Student: What is the target, and what is its site like?

Tutor: It is a ribosomal-protein-alanine N-acetyltransferase from Bacillota. The site spans helices, strands and loops, mixing acidic side chains with aromatic ones.

Student: The target sequence is MNGHIKFPNLETDRLILRNVGNADIDFIYRLFSNEKVCEFLYDEELFSTRNDSIEFVECNSKPEEKGYNRWVLVKKDDNQQQIGTCGFDYWDRTNNIAEIGYDLWHEYWGQGYMKEALISAIESGFNNMGLNRINGYVALKNINSVNLLEKLGFKNEGIYRDKHLFRGKYYDHYSFSLLKRDWNQF

The starting binder, a 65-residue minibinder, is EEVSEEDDELYHALARAYREAYHEARSRQASQEELQRLRENALDAAEANGLDRAVMERYASLGRF

A model of the two together, with the target as the first chain:
């Protein structure tokens, strides 16, 4: 019955957000094997082989079936450079909640690309997935991500103590939320 | 030392099953205790297949995507 796409490709002023595919395997490897990019990702190890990125792409290859996705951020210029990812995980269809995640190649930090991408992704989550609430969890020291979510209107609801165990140590995370009724449509 | 290509594929297959179970449980807002049990089940499955439990911990830690 539902012929509507839940995870359509998206477009912004400077970016195409398209669902990750096999053409992105090398970019995904470069992104998630990079210590600077992954500095505050305490819920995953660095990728160390190309097969790690093949598994990532395969896991995210069926977003309409599985209910989670990763868009690759691609610049709309002649080079079609992949610069990052964003997407939704852990979609609770009963309560209309999902978690948003994102990563940006460090050379593109500070240029508004991720904010631009997330505005489009958030609108898609509210309009196409029917979300009422979007969660974001941010390691305490990830100041850039904290600032980004605050600029997007997320509310900091407190600290999840010991949210992730990573390499033998527990890490606290801020719990951010965004409700549909509070969203400013950009 | 190095993981053979055949063992790498089996580790990844077990990790894939774990990720699917973990994602489903997280989508139901399962307790931390249930999430930890899913991880232990994956490590047990690796041992049952003759794989190294400590090595499987790395593959399972790749496994939230």
């Amino acid at each position: 019955m539902n012929g509507h796409i839940k995870f359509p490709n998206l477009e912004t002023d400077r970016l195409i957000l398209r669902n990750v595919g096999n053409a992105d395997i090398d970019f995904i490897y470069r992104l998630f094997s990079n210590e600077k990019v992954c500095e505050f990702l305490y819920d995953e190890e660095l990728f160390s082989t190309r097969n790690d990125s093949i598994e990532f792409v395969e896991c995210n290859s069926k977003p309409e079936e599985k209910g989670y996705n990763r868009w690759v951020l691609v610049k709309k210029d002649d080079n079609q450079q992949q610069i990052g990812t964003c997407g939704f995980d852990y979609w609770d269809r009963t309560n209309n909640i999902a978690e948003i995640g994102y990563d940006l190649w460090h050379e593109y930090w500070g240029q508004g690309y991720m904010k631009e991408a997330l505005i489009s992704a958030i609108e898609s989550g509210f309009n196409n997935m029917g979300l009422n609430r979007i969660n974001g969890y941010v390691a305490l020291k990830n100041i850039n991500s904290v600032n980004l979510l605050e600029k997007l209107g997320f509310k900091n609801e407190g600290i999840y103590r010991d949210k992730h165990l990573f390499r033998g140590k527990y890490y606290d995370h801020y719990s951010f939320s965004l409700l549909k009724r509070d969203w400013n449509q950009f | 030392e190095e993981v053979s290509e055949e063992d790498d594929e089996l580790y990844h297959a077990l990790a894939r099953a774990y990720r699917e179970a973990y994602h489903e449980a997280r989508s139901r807002q399962a307790s931390q205790e249930e999430l930890q049990r899913l991880r232990e089940n994956a490590l047990d499955a690796a041992e049952a297949n003759g794989l190294d439990r400590a090595v499987m911990e790395r593959y399972a830690s790749l496994g939230r995507f």

How are mutations to the binder judged?

Tutor: Each step is compared with the best design so far. Every structure and binding outcome is computed, not measured.

Student: What does D8A do?

Tutor: Computed binding goes down. D8, in the binder's first helix, hydrogen-bonds to the target's N51. Alanine cannot make that bond, which may be why the variant has no reliable pose.

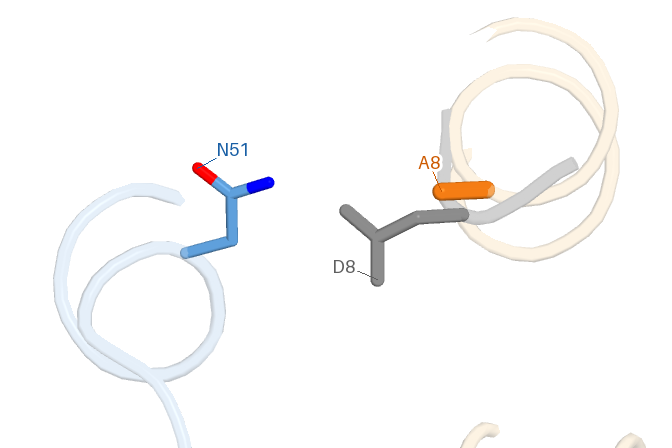
D8A near target N51, with the old side chain gray, the new one orange and target residues blue. Each close-up shows one of several predicted models, with close polar atoms joined by dashes; only those that persist from model to model count as bonds in the text.

Student: What about Q29L+R64K?

Tutor: It is predicted to weaken binding sharply. Both sit in binder loops: Q29 hydrogen-bonds to the target's D92, and R64 forms salt bridges with its D43 and E44. Leucine removes a polar group and lysine reshapes a charge, but with no dependable pose, neither can be singled out.

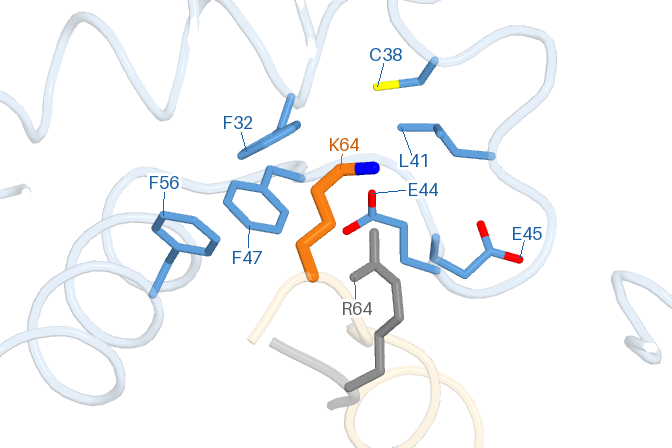
R64K overlaid on the earlier pose, near target E44, E45 and F47.

Student: And R16Q+R19L?

Tutor: This pair underperforms badly in silico, leaving the binder's placement uncertain. Both first-helix arginines form salt bridges with the target's E55. Neutral replacements probably leave that carboxylate short of partners.

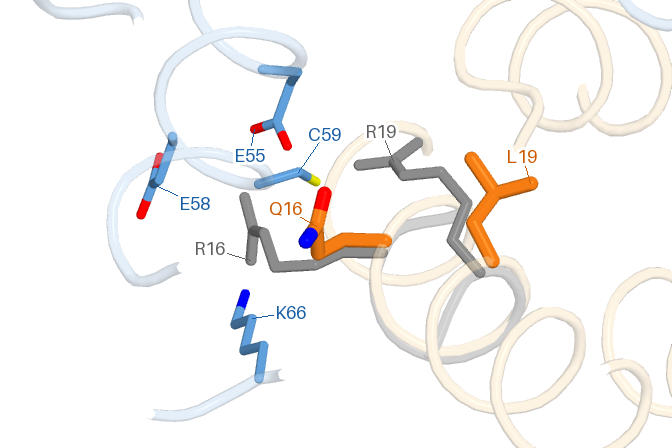
R16Q+R19L overlaid on the earlier pose, near target E55, E58 and K66.

Student: How does S27H fare?

Tutor: Computed binding drops steeply. S27, late in the first helix, just grazes the target's Y90, W91 and D92. No clear pose emerges with histidine, whose ring may be too large there.

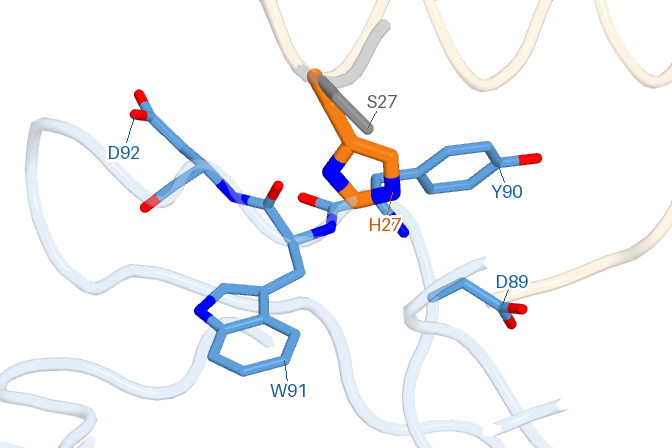
S27H overlaid on the earlier pose, near target Y90, W91 and D92.

Student: What happens with H23R+Q36R?

Tutor: It is predicted to improve binding, and both mutations are kept. H23, in the first helix, rests against the target's Y68 and Y90 and hydrogen-bonds to the Y90 backbone. Arginine keeps the packing and trades that bond for a salt bridge with the target's D89. The binder's R64 and F65 also gain backbone hydrogen bonds to target R70 and N60, respectively. Position 36, in the second helix, has no lasting contact either way, so R23 is the likelier cause, though it is not isolated.

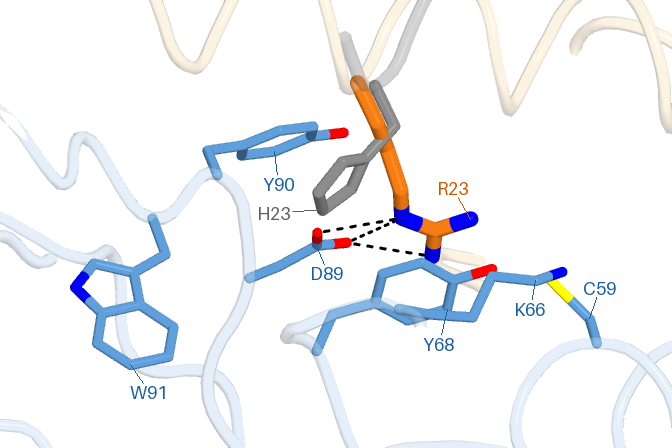
H23R with target Y68, D89 and Y90.

Student: What does H12F do to that design?

Tutor: It is predicted to be strongly deleterious, and no trustworthy pose results. H12, in the first helix, hydrogen-bonds to the target's D52 and lies against its E55. A nonpolar ring presumably suits these carboxylates poorly.

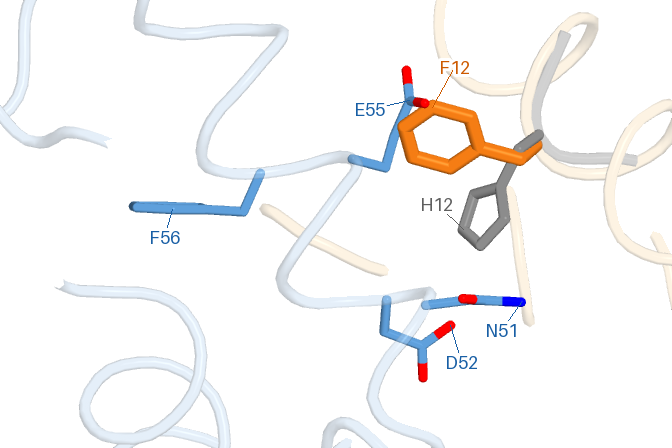
H12F overlaid on the earlier pose, near target N51, D52 and E55.

Student: And H12N+R16Y?

Tutor: Again computed binding falls a long way, with the pose unresolved. Asparagine may be too short to reach the target's D52, and tyrosine cannot replace R16's salt bridge with target E55. Either could be responsible.

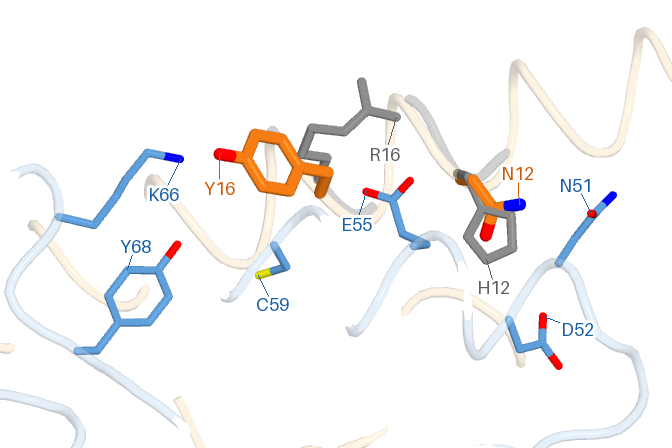
H12N+R16Y overlaid on the earlier pose, near target D52, E55 and K66.

Student: What about E20D+S61R?

Tutor: It underperforms in silico. In the first helix, D20 keeps E20's salt bridge with the target's K66. In the third, S61 has a backbone-to-backbone hydrogen bond with target E45, whereas R61 leans on target E44 instead. The binder's R64 gains a bond to the E44 backbone, while F65 loses its bond to target N60. The rearranged tail may be the cost.

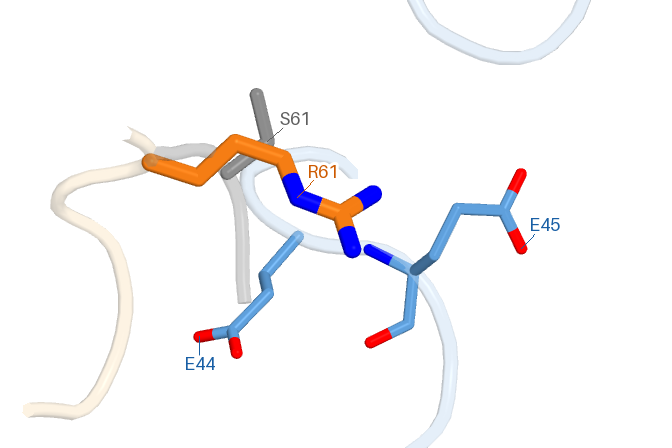
S61R with target E44 and E45.

Student: How about R19F+R58E?

Tutor: This is predicted to impair binding severely, with no credible pose. R19 gives up its salt bridge with the target's E55. R58, in the third helix, hydrogen-bonds to target S48 and pairs with target D52, which a glutamate would probably repel.

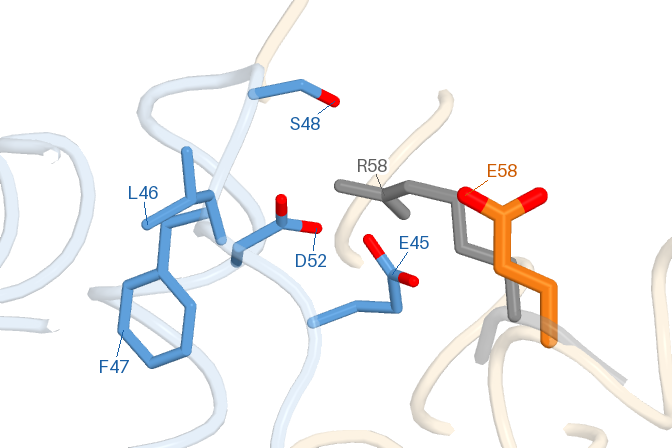
R58E overlaid on the earlier pose, near target E45, S48 and D52.

Student: And E20D+F65L?

Tutor: Computed binding goes down. This time D20 loses the salt bridge with the target's K66 and only brushes its Y68. F65, the binder's terminal residue, nestles against target F47, E55, F56 and C59; leucine reaches only E55 and F56. The backbone bonds to target N60 and R70 also go. The binder's H12 and R64 gain some packing, apparently too little to compensate.

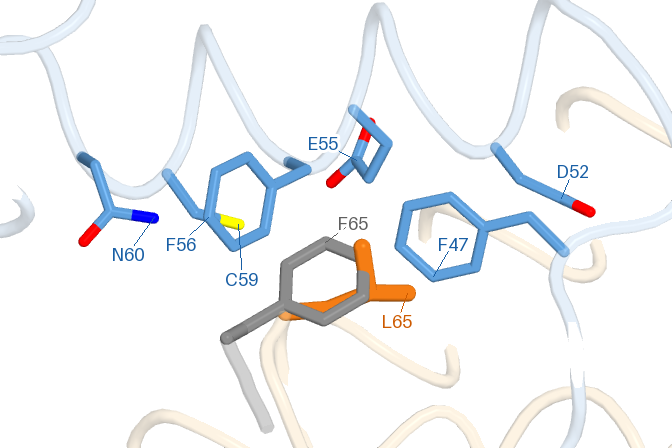
F65L with target F47, E55, F56 and C59.

Student: What does Y22F+F65Y do?

Tutor: It is predicted to weaken binding. In the first helix, F22 sits against the target's Y90 as Y22 does. Y65, however, keeps only target F56, so its hydroxyl may fit poorly in a largely hydrophobic patch.

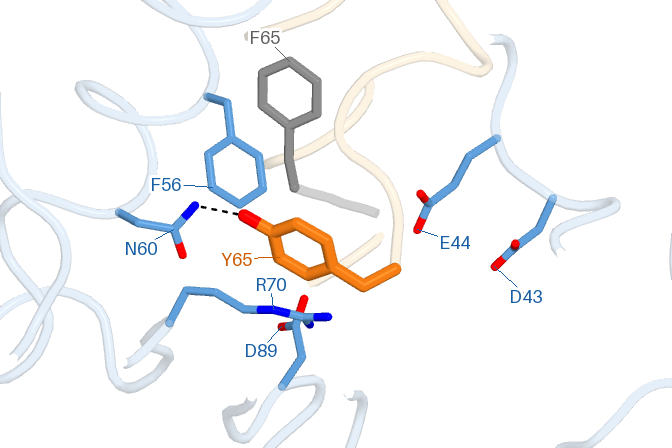
F65Y with the old binder overlaid on the new pose, near target F56, N60 and R70.

Student: What happens with H12R?

Tutor: It outperforms the best design so far in silico and is carried forward. Histidine's hydrogen bond to the target's D52 becomes a salt bridge, and packing shifts from target E55 to N51. The binder's R64 loses its backbone bond to target R70, yet the charge pair seems to outweigh that. A long, positive side chain plausibly offers what phenylalanine and asparagine lack.

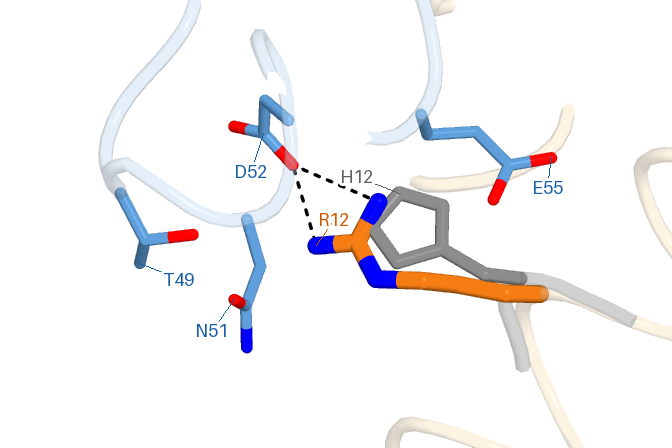
H12R with target N51, D52 and E55.

Student: And Y22F+F65N?

Tutor: The pair is predicted to be deleterious. F22 again holds on to the target's Y90, but N65 abandons the patch around target F47 and F56 and also lies against Y90. The binder's R64 moves onto F56, probably a poor substitute for the ring, although Y22F may contribute too.

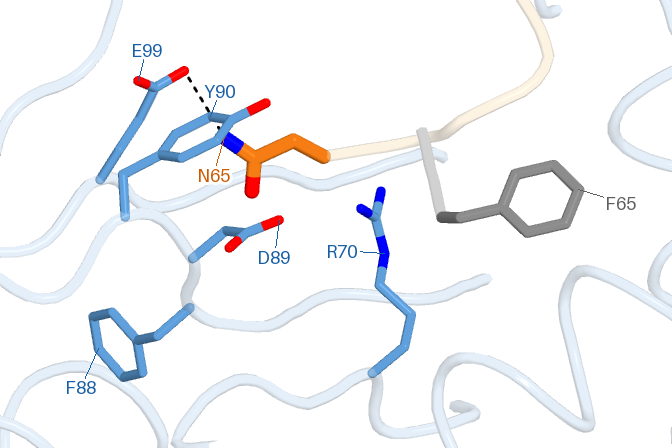
F65N with the old binder overlaid on the new pose, near target R70, D89 and Y90.

Student: What about R19L+R64N?

Tutor: Computed binding plunges, and the pose becomes unreliable. R64 now makes only glancing contact with the target's E44 and R70, so losing R19's salt bridge with target E55 is the more plausible cause.

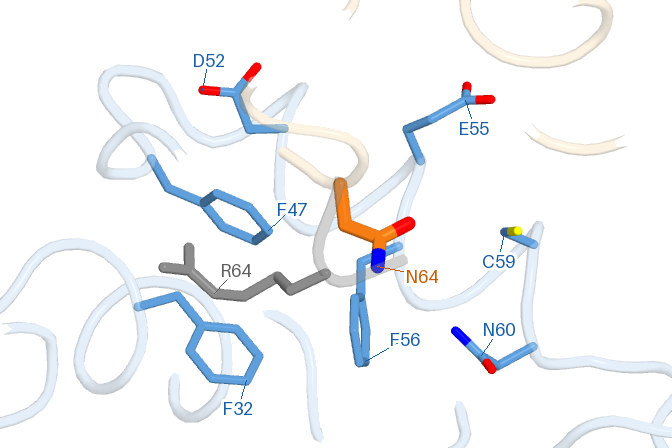
R64N overlaid on the earlier pose, near target F47, E55 and F56.

Student: How does S61K fare?

Tutor: It is predicted to weaken binding greatly. Lysine gains a salt bridge with the target's D52 and touches its E44, but loses serine's backbone bond and packing with target E45. The binder's L62 also lets go of target E45 and F47, while R64 picks up target L41 and the E44 backbone. As with arginine, a long side chain here seems to unseat the tail.

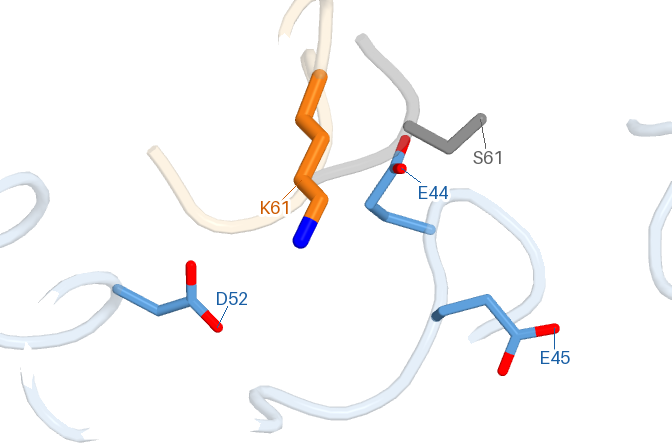
S61K with target E44, E45 and D52.

Student: And S27V+R64G?

Tutor: Computed binding goes up, so both mutations stay. By now S27 hydrogen-bonds to the backbone of the target's W91; valine instead packs against Y90, W91 and D92, perhaps fitting where histidine is too bulky. G64 swaps arginine's faint contacts for backbone hydrogen bonds to target E44 and R70, and the binder's G63 bonds to the target's E45 backbone. Glycine's flexibility may let the tail settle closer. The binder's Q29 loses its bond to target D92, and L62 its contact with E45. Neither mutation can take the credit alone.

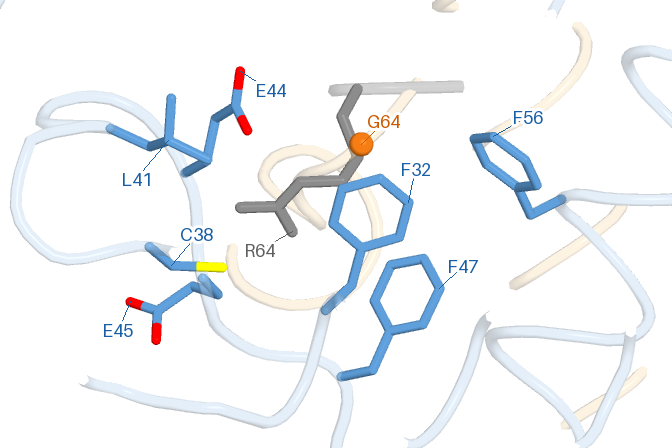
R64G with target L41, E44 and E45.

Student: What does Q29V+R58P do?

Tutor: It underperforms heavily in silico, with no convincing pose. Q29 hardly reaches the target's D92 now, whereas R58 engages its E45, S48 and D52. Proline removes that side chain and may distort the third helix, making it the likelier culprit.

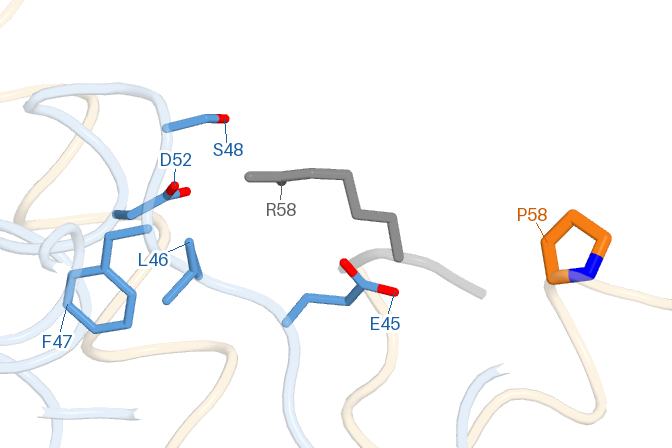
R58P overlaid on the earlier pose, near target E45, S48 and D52.

Student: And D8S+R23K?

Tutor: It is predicted to impair binding markedly, and the pose is uncertain. Serine may fall short of D8's partner, the target's N51. Lysine keeps R23's charge for target D89 but lacks the flat guanidinium group that can lie against target Y68 and Y90. Their shares cannot be separated.

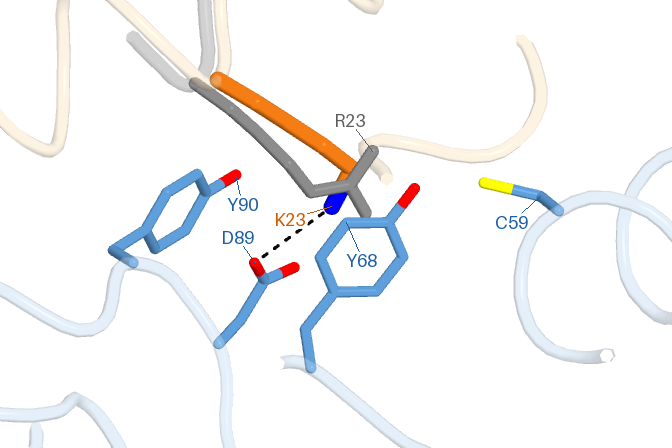
R23K with target Y68, D89 and Y90.

Student: Which design is best overall?

Tutor: The one carrying H12R+H23R+S27V+Q36R+R64G. It far outperforms the start in silico, with a confidently predicted interface. Its sequence is EEVSEEDDELYRALARAYREAYREARVRQASQEELRRLRENALDAAEANGLDRAVMERYASLGGF

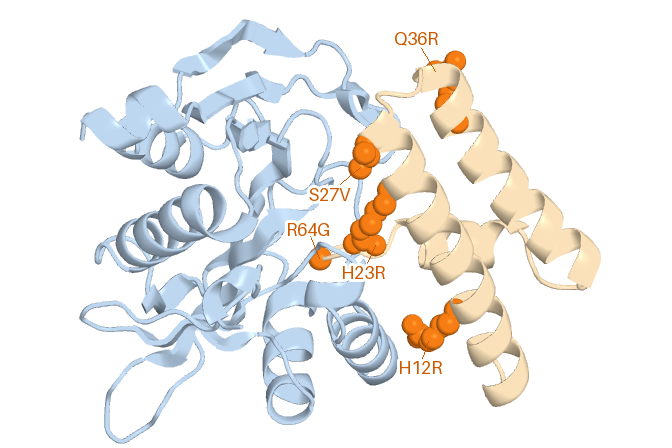
The final complex, with the target pale blue, the binder pale orange and side chains that differ from the start as orange spheres.

Student: So what does this target want from a binder?

Tutor: The predictions favor arginines facing its carboxylates: binder R12 and R58 with target D52, R16 and R19 with E55, R23 with D89, and R26 with E99. They also favor keeping binder D8 for target N51 and E20 for target K66. Around the target's Y90, the binder packs Y22, R23, R26 and a compact V27, while its Q32 hydrogen-bonds to target Y160.

In the tail, the predictions favor small residues, S61, G63 and G64, whose backbones bond to the target's E44, E45 and R70. The binder's L62 and F65 cover target F47, with F65 also reaching F56 and C59.

They disfavor alanine at binder position 8, phenylalanine at 12 and histidine at 27. From paired mutations, and so less certainly, they also disfavor removing the charge at 16, 19 or 58, or replacing F65. Long, positive side chains at 61 fare poorly too: even on this acidic surface, an extra salt bridge may not be worth disturbing the backbone fit.